# Fitting a helical minibinder to an esterase

How does a small protein hold on to a surface where charges, polar groups and aromatic rings sit side by side? Each polar group it covers gives up water and needs a new partner, while each nonpolar patch calls for a matching shape. That was the problem posed by this site on an esterase from Pseudomonadales.

The target sequence was: MLNIFYCHGFASSFDPGNSKVQTLARLGSVSGCNIDYTRRADEVISHVIERGNFANVDVIVGTSMGGWLATELGSSLGIPFVAINPAADPSQTLRNYIGAGEDYQGKPYTLSESTVASYYPIAKNGCGLILLDEADEVIEARHTQQMLSEYYQVEVFEGGNHRFAHMEEALPLIESFQSDAEVVYGLGET

The starting binder, 64 residues long with three helices, was: MDLYELLVRFFDESPDRRSFELFLEIADNLADDDEEYERVLEAAREALERGSDGGREYLREFLQ

Computed backbone of the complex, before any changes:
Amino acid sequence: MLNIFYCHGFASSFDPGNSKVQTLARLGSVSGCNIDYTRRADEVISHVIERGNFANVDVIVGTSMGGWLATELGSSLGIPFVAINPAADPSQTLRNYIGAGEDYQGKPYTLSESTVASYYPIAKNGCGLILLDEADEVIEARHTQQMLSEYYQVEVFEGGNHRFAHMEEALPLIESFQSDAEVVYGLGET
Amino acid sequence: MDLYELLVRFFDESPDRRSFELFLEIADNLADDDEEYERVLEAAREALERGSDGGREYLREFLQ
């Protein structure tokens, strides 16, 4: 059974009752914390590292902005990651959300241009699995595939959406990837 | 916030591509399951195609 840390997307929260998280929990125990992406990239990363118990995490899984964060955390902590429909360059992706808005609870936020500029492209030096729904209307799957295939295993599912409609189908891939990644990290990257 | 309330706000304030993408991002967290997400996504696409007034009318009927 795997210990999984889950990173949610922009203007959202960690909800262990969400069906997508419940499906992922079939592989083991899923933890997470609430993440405020209206803060600077370094502040977001520091906050999550302080809140998570990463010493016991077998794989970090994240969607959208959480996919970017999972890659950053995984790369810096030496933990395998799964990035689902990831924001490959948040300094561009988040530009659409600059200004005033409301989160999933209707709570107001302000996202500044200087905060967006603190973000940077997804890391290319970790051990990762990229999962993409071809029909994602927020993140262009084929562009992401083209950008990341040289660096990571990329799986593109036909159809789907930004939520990621293929979590159940992905479970064997995630489990196999994590198992293989433990061998590679233990042999190749120590 | 209720996912259908969010959808109505999407069209009242800014029926453009930016607001559509933000709605899709937030709806991930609010949708109970994939079926609800897909239903709301279809409604949002239809409303966007019809434009502001036509889209609001459509959503009013959808929510009945």

All structures and binding effects here came from computation, not measurement, and may be mistaken.

## Trial 1: Leu24Ala

The Leu24Ala variant was predicted to bind more tightly than the starting design. Leu24, in helix 2, had rested against target Val138, whereas alanine only grazed that residue and target His162. Meanwhile binder Asp34 and Glu38 settled against target Ala165 and Asn161, respectively. Perhaps the smaller side chain let helix 3 sit closer. This variant became the working design.

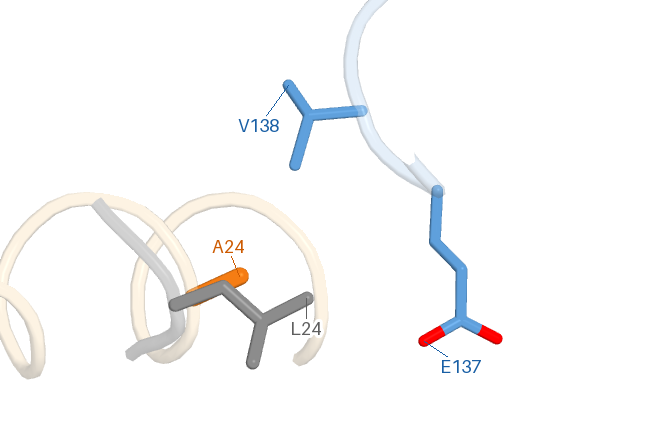
Leu24Ala beside target Glu137 and Val138, with the old side chain gray, the new one orange and target residues blue. Here and below, any dashes link polar atoms that lie close in one sampled model; only those that persist from model to model count as bonds in the text.

## Trial 2: Asn29Tyr/Ala31Lys

Applied to the working design, Asn29Tyr/Ala31Lys strongly disfavored predicted binding. Asn29, in helix 2, had lain against target Ser12, and Ala31, in the following loop, had brushed target Arg163. The variant could not be placed reliably on the target. Tyrosine may have been too bulky, or lysine may have been repelled by the arginine. Neither was kept.

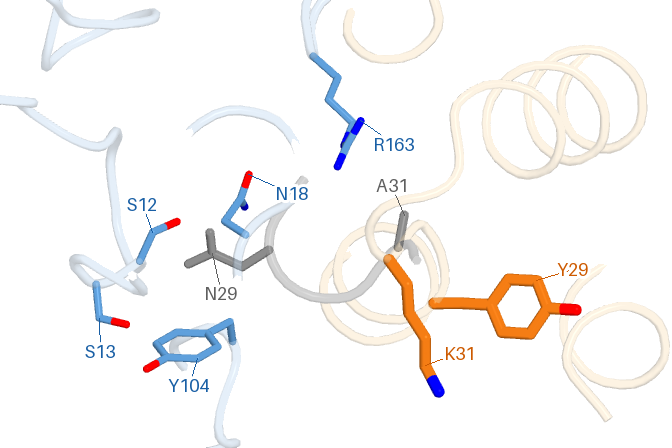
Asn29Tyr/Ala31Lys laid onto the earlier design's pose, with target Ser12, Tyr104 and Arg163.

## Trial 3: Glu25Ile/Leu41Lys

Glu25Ile/Leu41Lys left the binder's modelled hold looser than that of the working design. Glu25, in helix 2, had hydrogen-bonded to target Ser64, His162 and the Phe10 backbone. Isoleucine offered only nonpolar contact, with target Phe10, Tyr97 and Val138. In helix 3, Lys41 gained a salt bridge to target Glu137 as binder Arg45 lost its own. The missing hydrogen bonds seemed the likelier cost, and the pair was dropped.

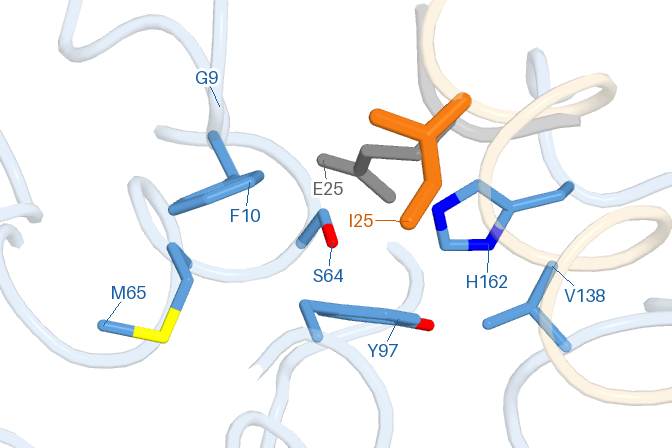
Glu25Ile among target Phe10, Ser64, Tyr97, Val138 and His162.

## Trial 4: Glu38Asp

With Glu38Asp, predicted binding suffered. Both acids hydrogen-bonded from helix 3 to target Asn161, but aspartate, shorter by a methylene group, no longer nestled against it. Since the charge was unchanged, reach probably made the difference. The working design retained glutamate.

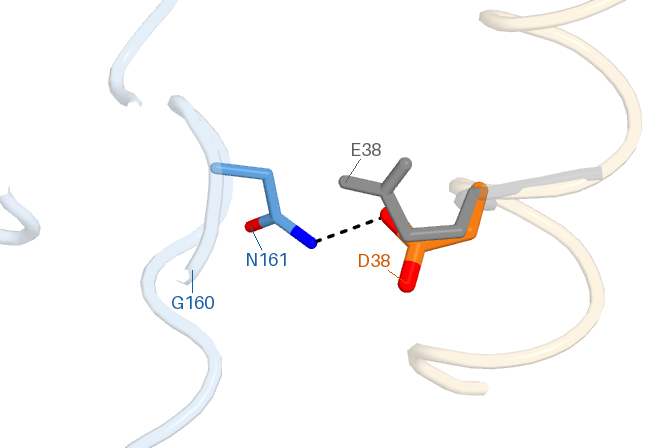
Glu38Asp next to target Gly160 and Asn161.

## Trial 5: Arg17Glu/Ser19Leu

The binder with Arg17Glu/Ser19Leu was a weaker predicted hit than the working design. In helix 2, glutamate lost the hydrogen bond that Arg17 had donated to the backbone of target Glu137, while binder position 19 made no lasting contact either way. Salt bridges from binder Asp28 to target Arg163 and from binder Arg45 to target Glu137 also vanished. An added acid near that target glutamate may have been unwelcome. The pair was set aside.

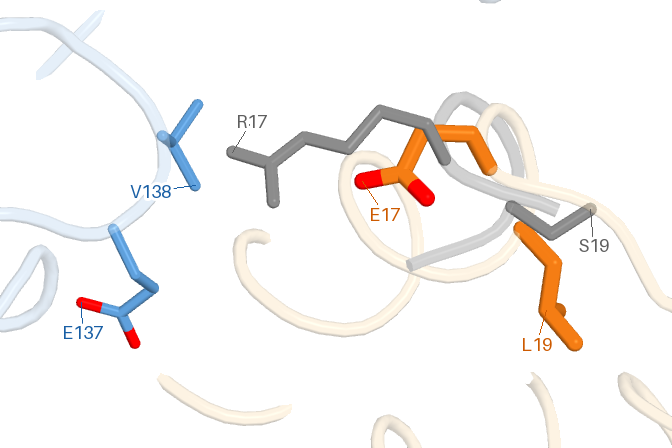
Arg17Glu/Ser19Leu with target Glu137 and Val138.

## Trial 6: Glu25Gln/Arg45Glu

The Glu25Gln/Arg45Glu variant was computed to bind far less tightly than the working design, and no dependable binding arrangement emerged. Glutamine removed the charge from the group that had hydrogen-bonded to target Phe10, Ser64 and His162. In helix 3, an acid replaced the salt-bridge partner of target Glu137. Either change could plausibly have unsettled the interface, and both were discarded.

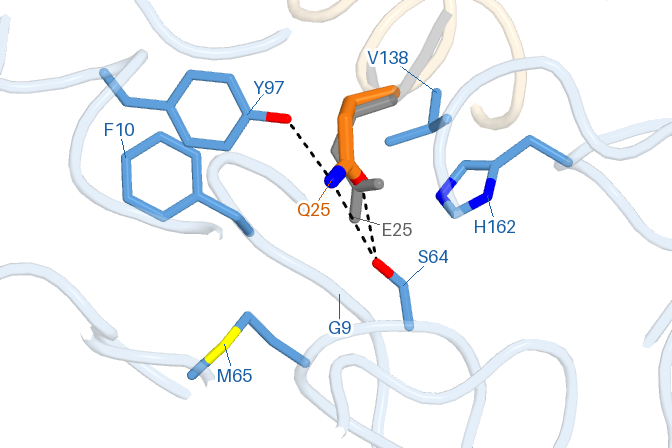
Glu25Gln with target Phe10, Ser64, Tyr97 and His162.

## Trial 7: Leu6Arg/Glu21Lys

Introducing Leu6Arg/Glu21Lys favored predicted binding. Leu6, in helix 1, had made no lasting target contact, but arginine hydrogen-bonded to the backbone of target Glu102 and Asp103, a role suited to a long side chain tipped with donors. In helix 2, Lys21 gave up glutamate's hydrogen bond to target Asn96 but lay against both that residue and target Val138.

Elsewhere, binder Glu25 gained a hydrogen bond to target Tyr97, and target Glu137 traded its bonds with binder Arg17 and Arg45 for a bond with binder Tyr37. The credit could not be divided, and both substitutions entered the working design.

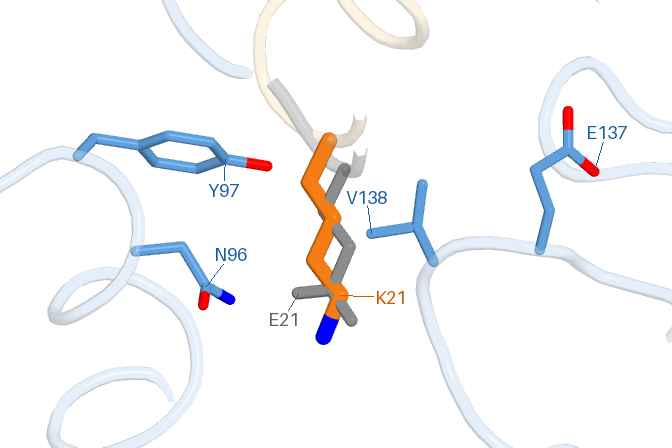
Glu21Lys near target Asn96, Tyr97, Glu137 and Val138.

## Trial 8: Asn29Val

Asn29Val left the predicted hold about as it was. Valine preserved asparagine's close contact with target Ser12 and Tyr104 but could not hydrogen-bond to target Ser12 or Ser13. Those bonds were apparently worth little on balance, perhaps because water could serve the serines equally well. The working design stayed unchanged.

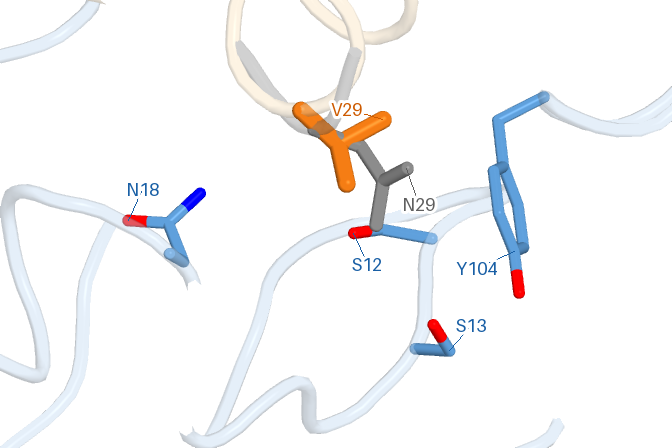
Asn29Val beside target Ser12, Ser13 and Tyr104.

## Trial 9: Lys21His/Asn29His

As for Lys21His/Asn29His, computed binding was essentially unaffected. His21 hydrogen-bonded to target Asn96, which lysine had simply leaned on, and met target Tyr97 and Val138. His29 reproduced much of asparagine's role, bonding to target Ser12 and touching target Tyr104. However, binder Glu25 lost its bond to target Tyr97, and binder Asp28 its salt bridge to target Arg163. Gains and losses may have cancelled, and the pair was not adopted.

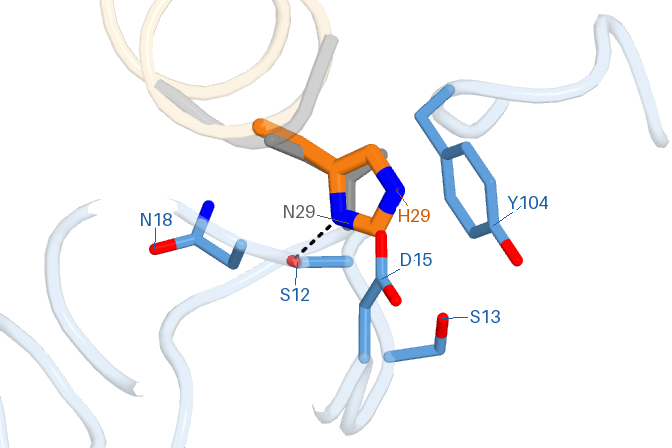
Asn29His with target Ser12, Ser13 and Tyr104.

## Trial 10: Met1Trp/Lys21Gln

Met1Trp/Lys21Gln made a much weaker predicted hit than the working design. Met1, at the binder's N-terminus, had skimmed target Tyr104 and Gln105, whereas tryptophan found no steady partner. Gln21 stayed against target Val138 and added a hydrogen bond to target Asn96. Binder Arg18, Glu25 and Asp32 lost hydrogen bonds to target Ile98, Tyr97 and Ser19, respectively, hinting at a wider shift. The local contacts did not explain so large a drop. Neither substitution went forward.

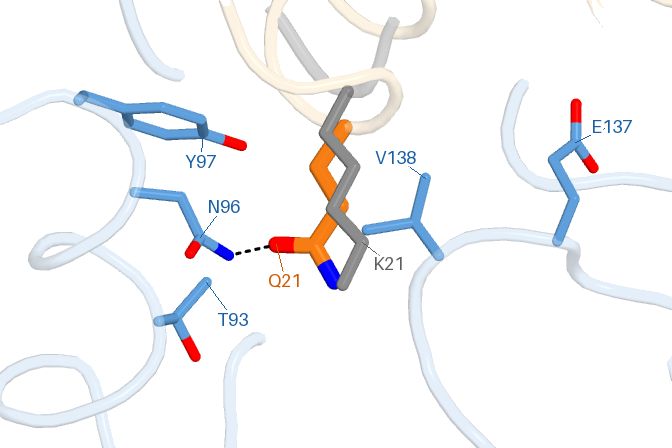
Lys21Gln near target Asn96, Tyr97 and Val138.

## Trial 11: Lys21Glu/Glu38Leu

The Lys21Glu/Glu38Leu variant bound less tightly than the working design in the prediction. Glu21 lay against target Tyr97 and Val138, but target Asn96 lost contact with both this position and binder Arg18. Leu38 still touched target Asn161 but could not hydrogen-bond to it. Taken with Glu38Asp, this suggested that position 38 benefited from both length and polarity, although the charge reversal at position 21 could also have been responsible. The working design stood.

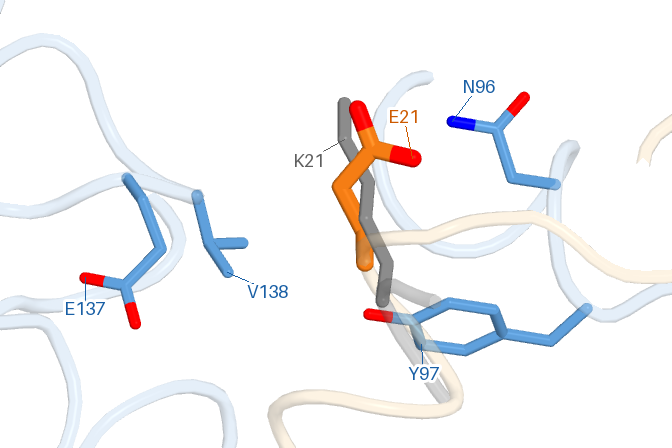
Lys21Glu with target Asn96, Tyr97 and Val138.

## Trial 12: Arg9Met/Arg18Glu

Made in the working design, Arg9Met/Arg18Glu disfavored modelled binding. Methionine reduced the salt bridge between helix 1 and target Glu102 to a glancing contact. In helix 2, Glu18 remained against target Asn96 but lacked arginine's hydrogen bonds to the backbone of target Asn96 and Ile98. Each substitution removed a positively charged donor, so either could have contributed. Both arginines were retained.

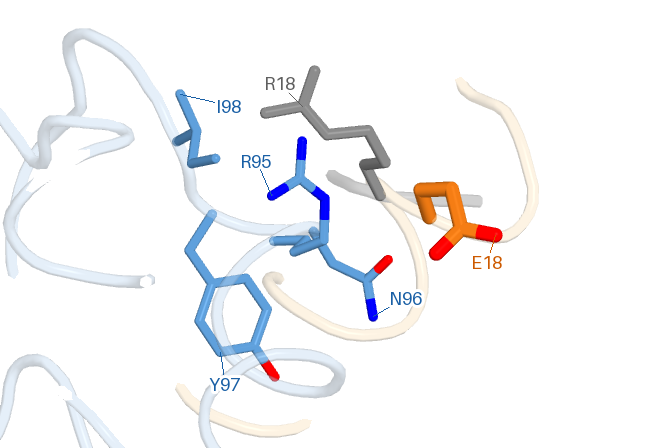
Arg18Glu beside target Arg95, Asn96, Tyr97 and Ile98.

## Trial 13: Arg6Glu/Val40Leu

Arg6Glu/Val40Leu left the computed grip far looser than the working design's. Glu6 lost the hydrogen bonds to the backbone of target Glu102 and Asp103, and those acids may also have repelled it. Position 40, in helix 3, had no lasting target contact before or after, yet nearby binder Tyr37 and Glu38 fitted less closely against the target. An indirect effect of leucine therefore remained possible. The pair was dropped.

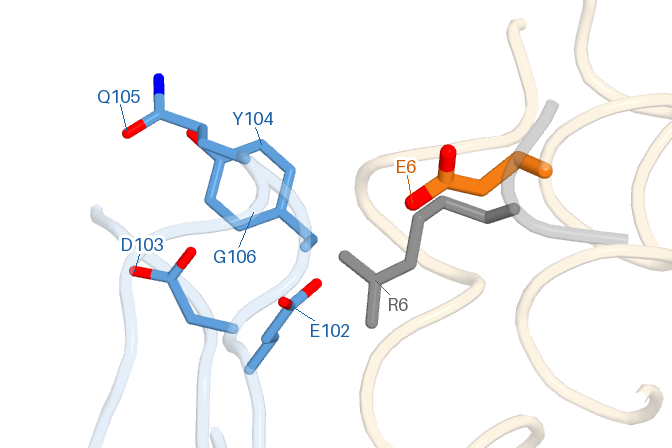
Arg6Glu alongside target Glu102, Asp103 and Tyr104.

## Trial 14: Asn29Ile/Asp34Glu

With Asn29Ile/Asp34Glu, predicted binding improved. Ile29 gave up the hydrogen bonds to target Ser12 and Ser13 but stayed against the ring of target Tyr104. In helix 3, Glu34 preserved aspartate's salt bridge to target Arg163 and its contact with target Ala165, while also lying along that arginine and hydrogen-bonding to target Asn161.

Because the similar valine at position 29 had been neutral, glutamate's extra reach was an attractive explanation, though no variant isolated it. Both substitutions joined the working design.

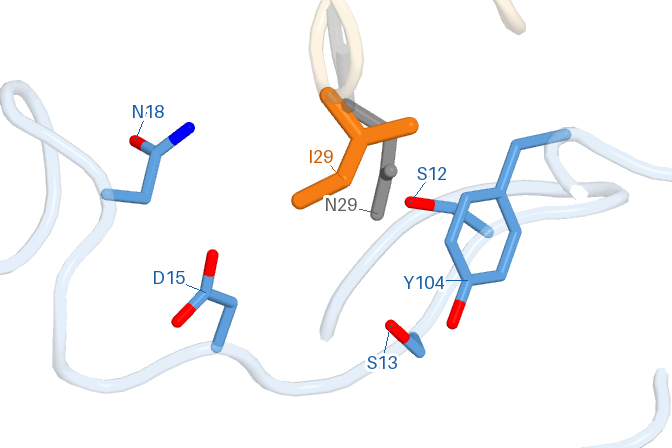
Asn29Ile near target Ser12, Ser13 and Tyr104.

## Trial 15: Lys21Tyr/Tyr37Gln

The binder carrying Lys21Tyr/Tyr37Gln was predicted to be a far weaker hit than the working design. Lys21 had touched target Val138, and Tyr37, in helix 3, had leaned on target Asn161 and Arg163. The variant's placement was too uncertain to read new contacts. A rigid ring may have crowded position 21, or its loss may have weakened the support at position 37. Neither change was kept.

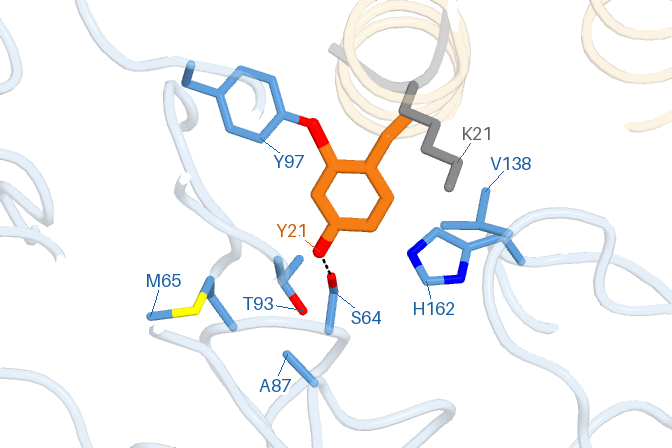
Lys21Tyr with target Ser64, Tyr97, Val138 and His162.

## Trial 16: Asp33Leu

The Asp33Leu variant was modelled as binding far less tightly than the working design, with no trustworthy position on the target. Asp33, in the loop before helix 3, had only grazed target Ser19 and Arg163, so direct contacts hardly explained the result. Aspartate often caps the start of a helix, and leucine may have removed such support. Aspartate stayed.

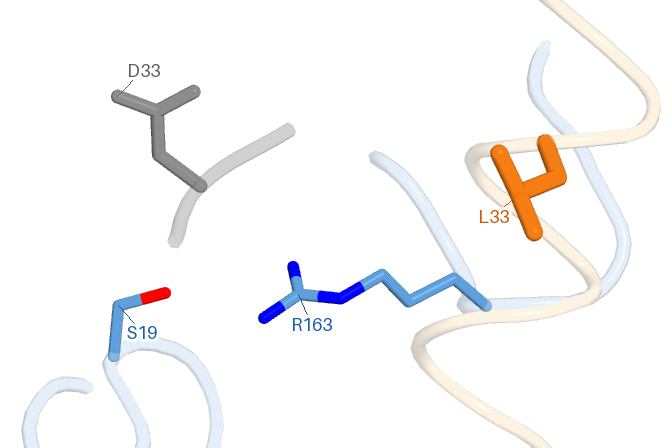
Asp33Leu laid onto the earlier design's pose, with target Ser19 and Arg163.

## Trial 17: Asp28Tyr/Ile29Asn

Applied to the working design, Asp28Tyr/Ile29Asn disfavored computed binding. In helix 2, Tyr28 hydrogen-bonded to target Tyr6 and Thr63 but forfeited aspartate's salt bridges to target Lys20 and Arg163. Asn29 regained a bond to target Ser12 and still touched target Tyr104. The new hydrogen bonds may not have repaid the lost charge pairing, although the reversion at position 29 could have contributed. The pair was set aside.

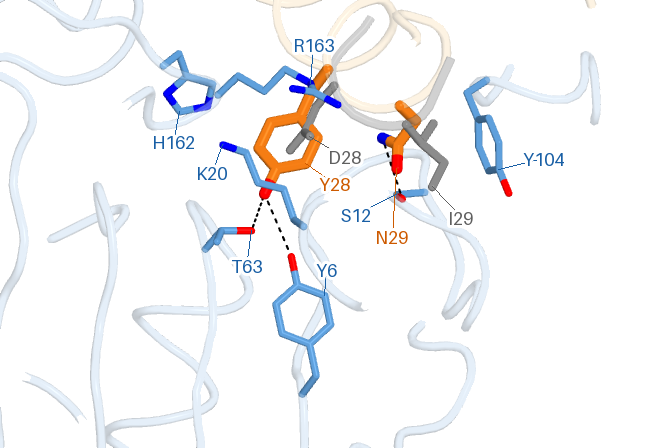
Asp28Tyr/Ile29Asn among target Tyr6, Ser12, Lys20, Thr63, Tyr104 and Arg163.

## Trial 18: Glu34Pro

Glu34Pro left the predicted hold much looser than that of the working design. Glutamate's hydrogen bond to target Asn161, salt bridge to target Arg163 and contact with target Ala165 gave way to a faint touch on the arginine. Proline, lacking a backbone amide hydrogen, may also have altered the start of helix 3. A restored salt bridge from binder Arg45 to target Glu137 did not compensate, and glutamate was retained.

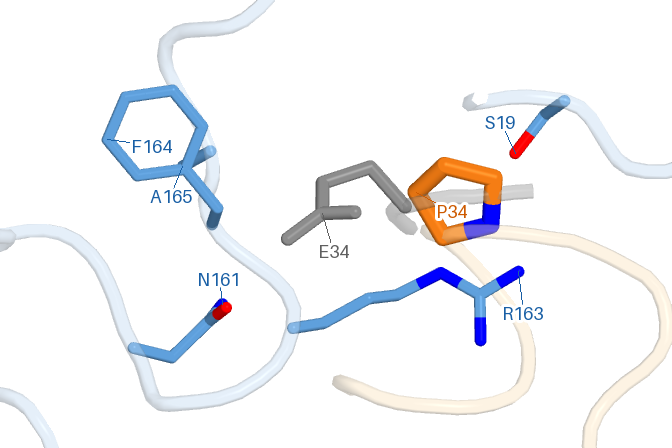
Glu34Pro beside target Asn161, Arg163 and Ala165.

## The resulting design and what the target favored

The best design overall came from trial 14 and carried Leu6Arg/Glu21Lys/Leu24Ala/Asn29Ile/Asp34Glu. It was predicted to bind far better than the starting binder, and its interface was modelled with confidence.

Its sequence was: MDLYERLVRFFDESPDRRSFKLFAEIADILADDEEEYERVLEAAREALERGSDGGREYLREFLQ

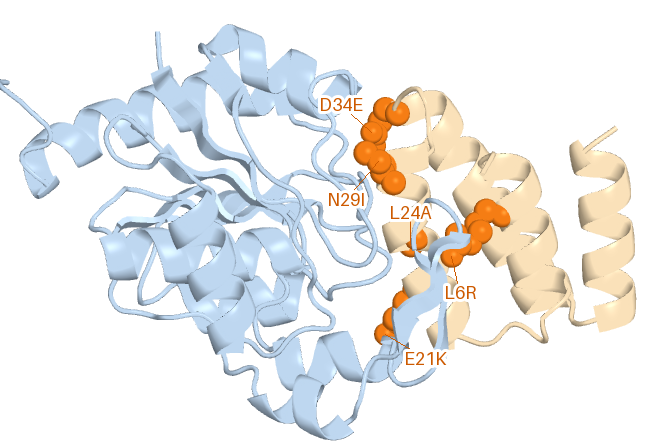
The whole final complex, with the target pale blue, the binder pale orange and the side chains that differ from the start as orange spheres.

So what did this target want? Along binder helix 2, the predictions favored well-placed acids among nonpolar side chains. Glu25 hydrogen-bonded to target Ser64, Tyr97 and His162, and Asp28 paired with target Lys20 and Arg163. Around them, binder Leu22 covered target Phe10 and Tyr97, while binder Ile26, Ile29 and Leu30 gathered at target Tyr104. Position 24 preferred small alanine to leucine, and position 29 accepted several medium-sized side chains, polar or not.

On the flanks, the favored designs had arginines at binder positions 6 and 9, facing the acidic stretch around target Glu102, and at position 18, beside target Asn96. Helix 3 did best with glutamates at positions 34 and 38 and tyrosine at 37, near the target loop bearing Asn161 and Arg163. Many of these preferences rested on paired substitutions and so remained inferences.

The predictions argued against stripping or reversing those charges, and, more tentatively, against large aromatic residues at binder positions 1, 21 and 29. The clearest warnings came from single substitutions in the binder: avoid shortening Glu38, placing proline at position 34, or exchanging Asp33 for a nonpolar residue such as leucine, however little it seems to touch the target.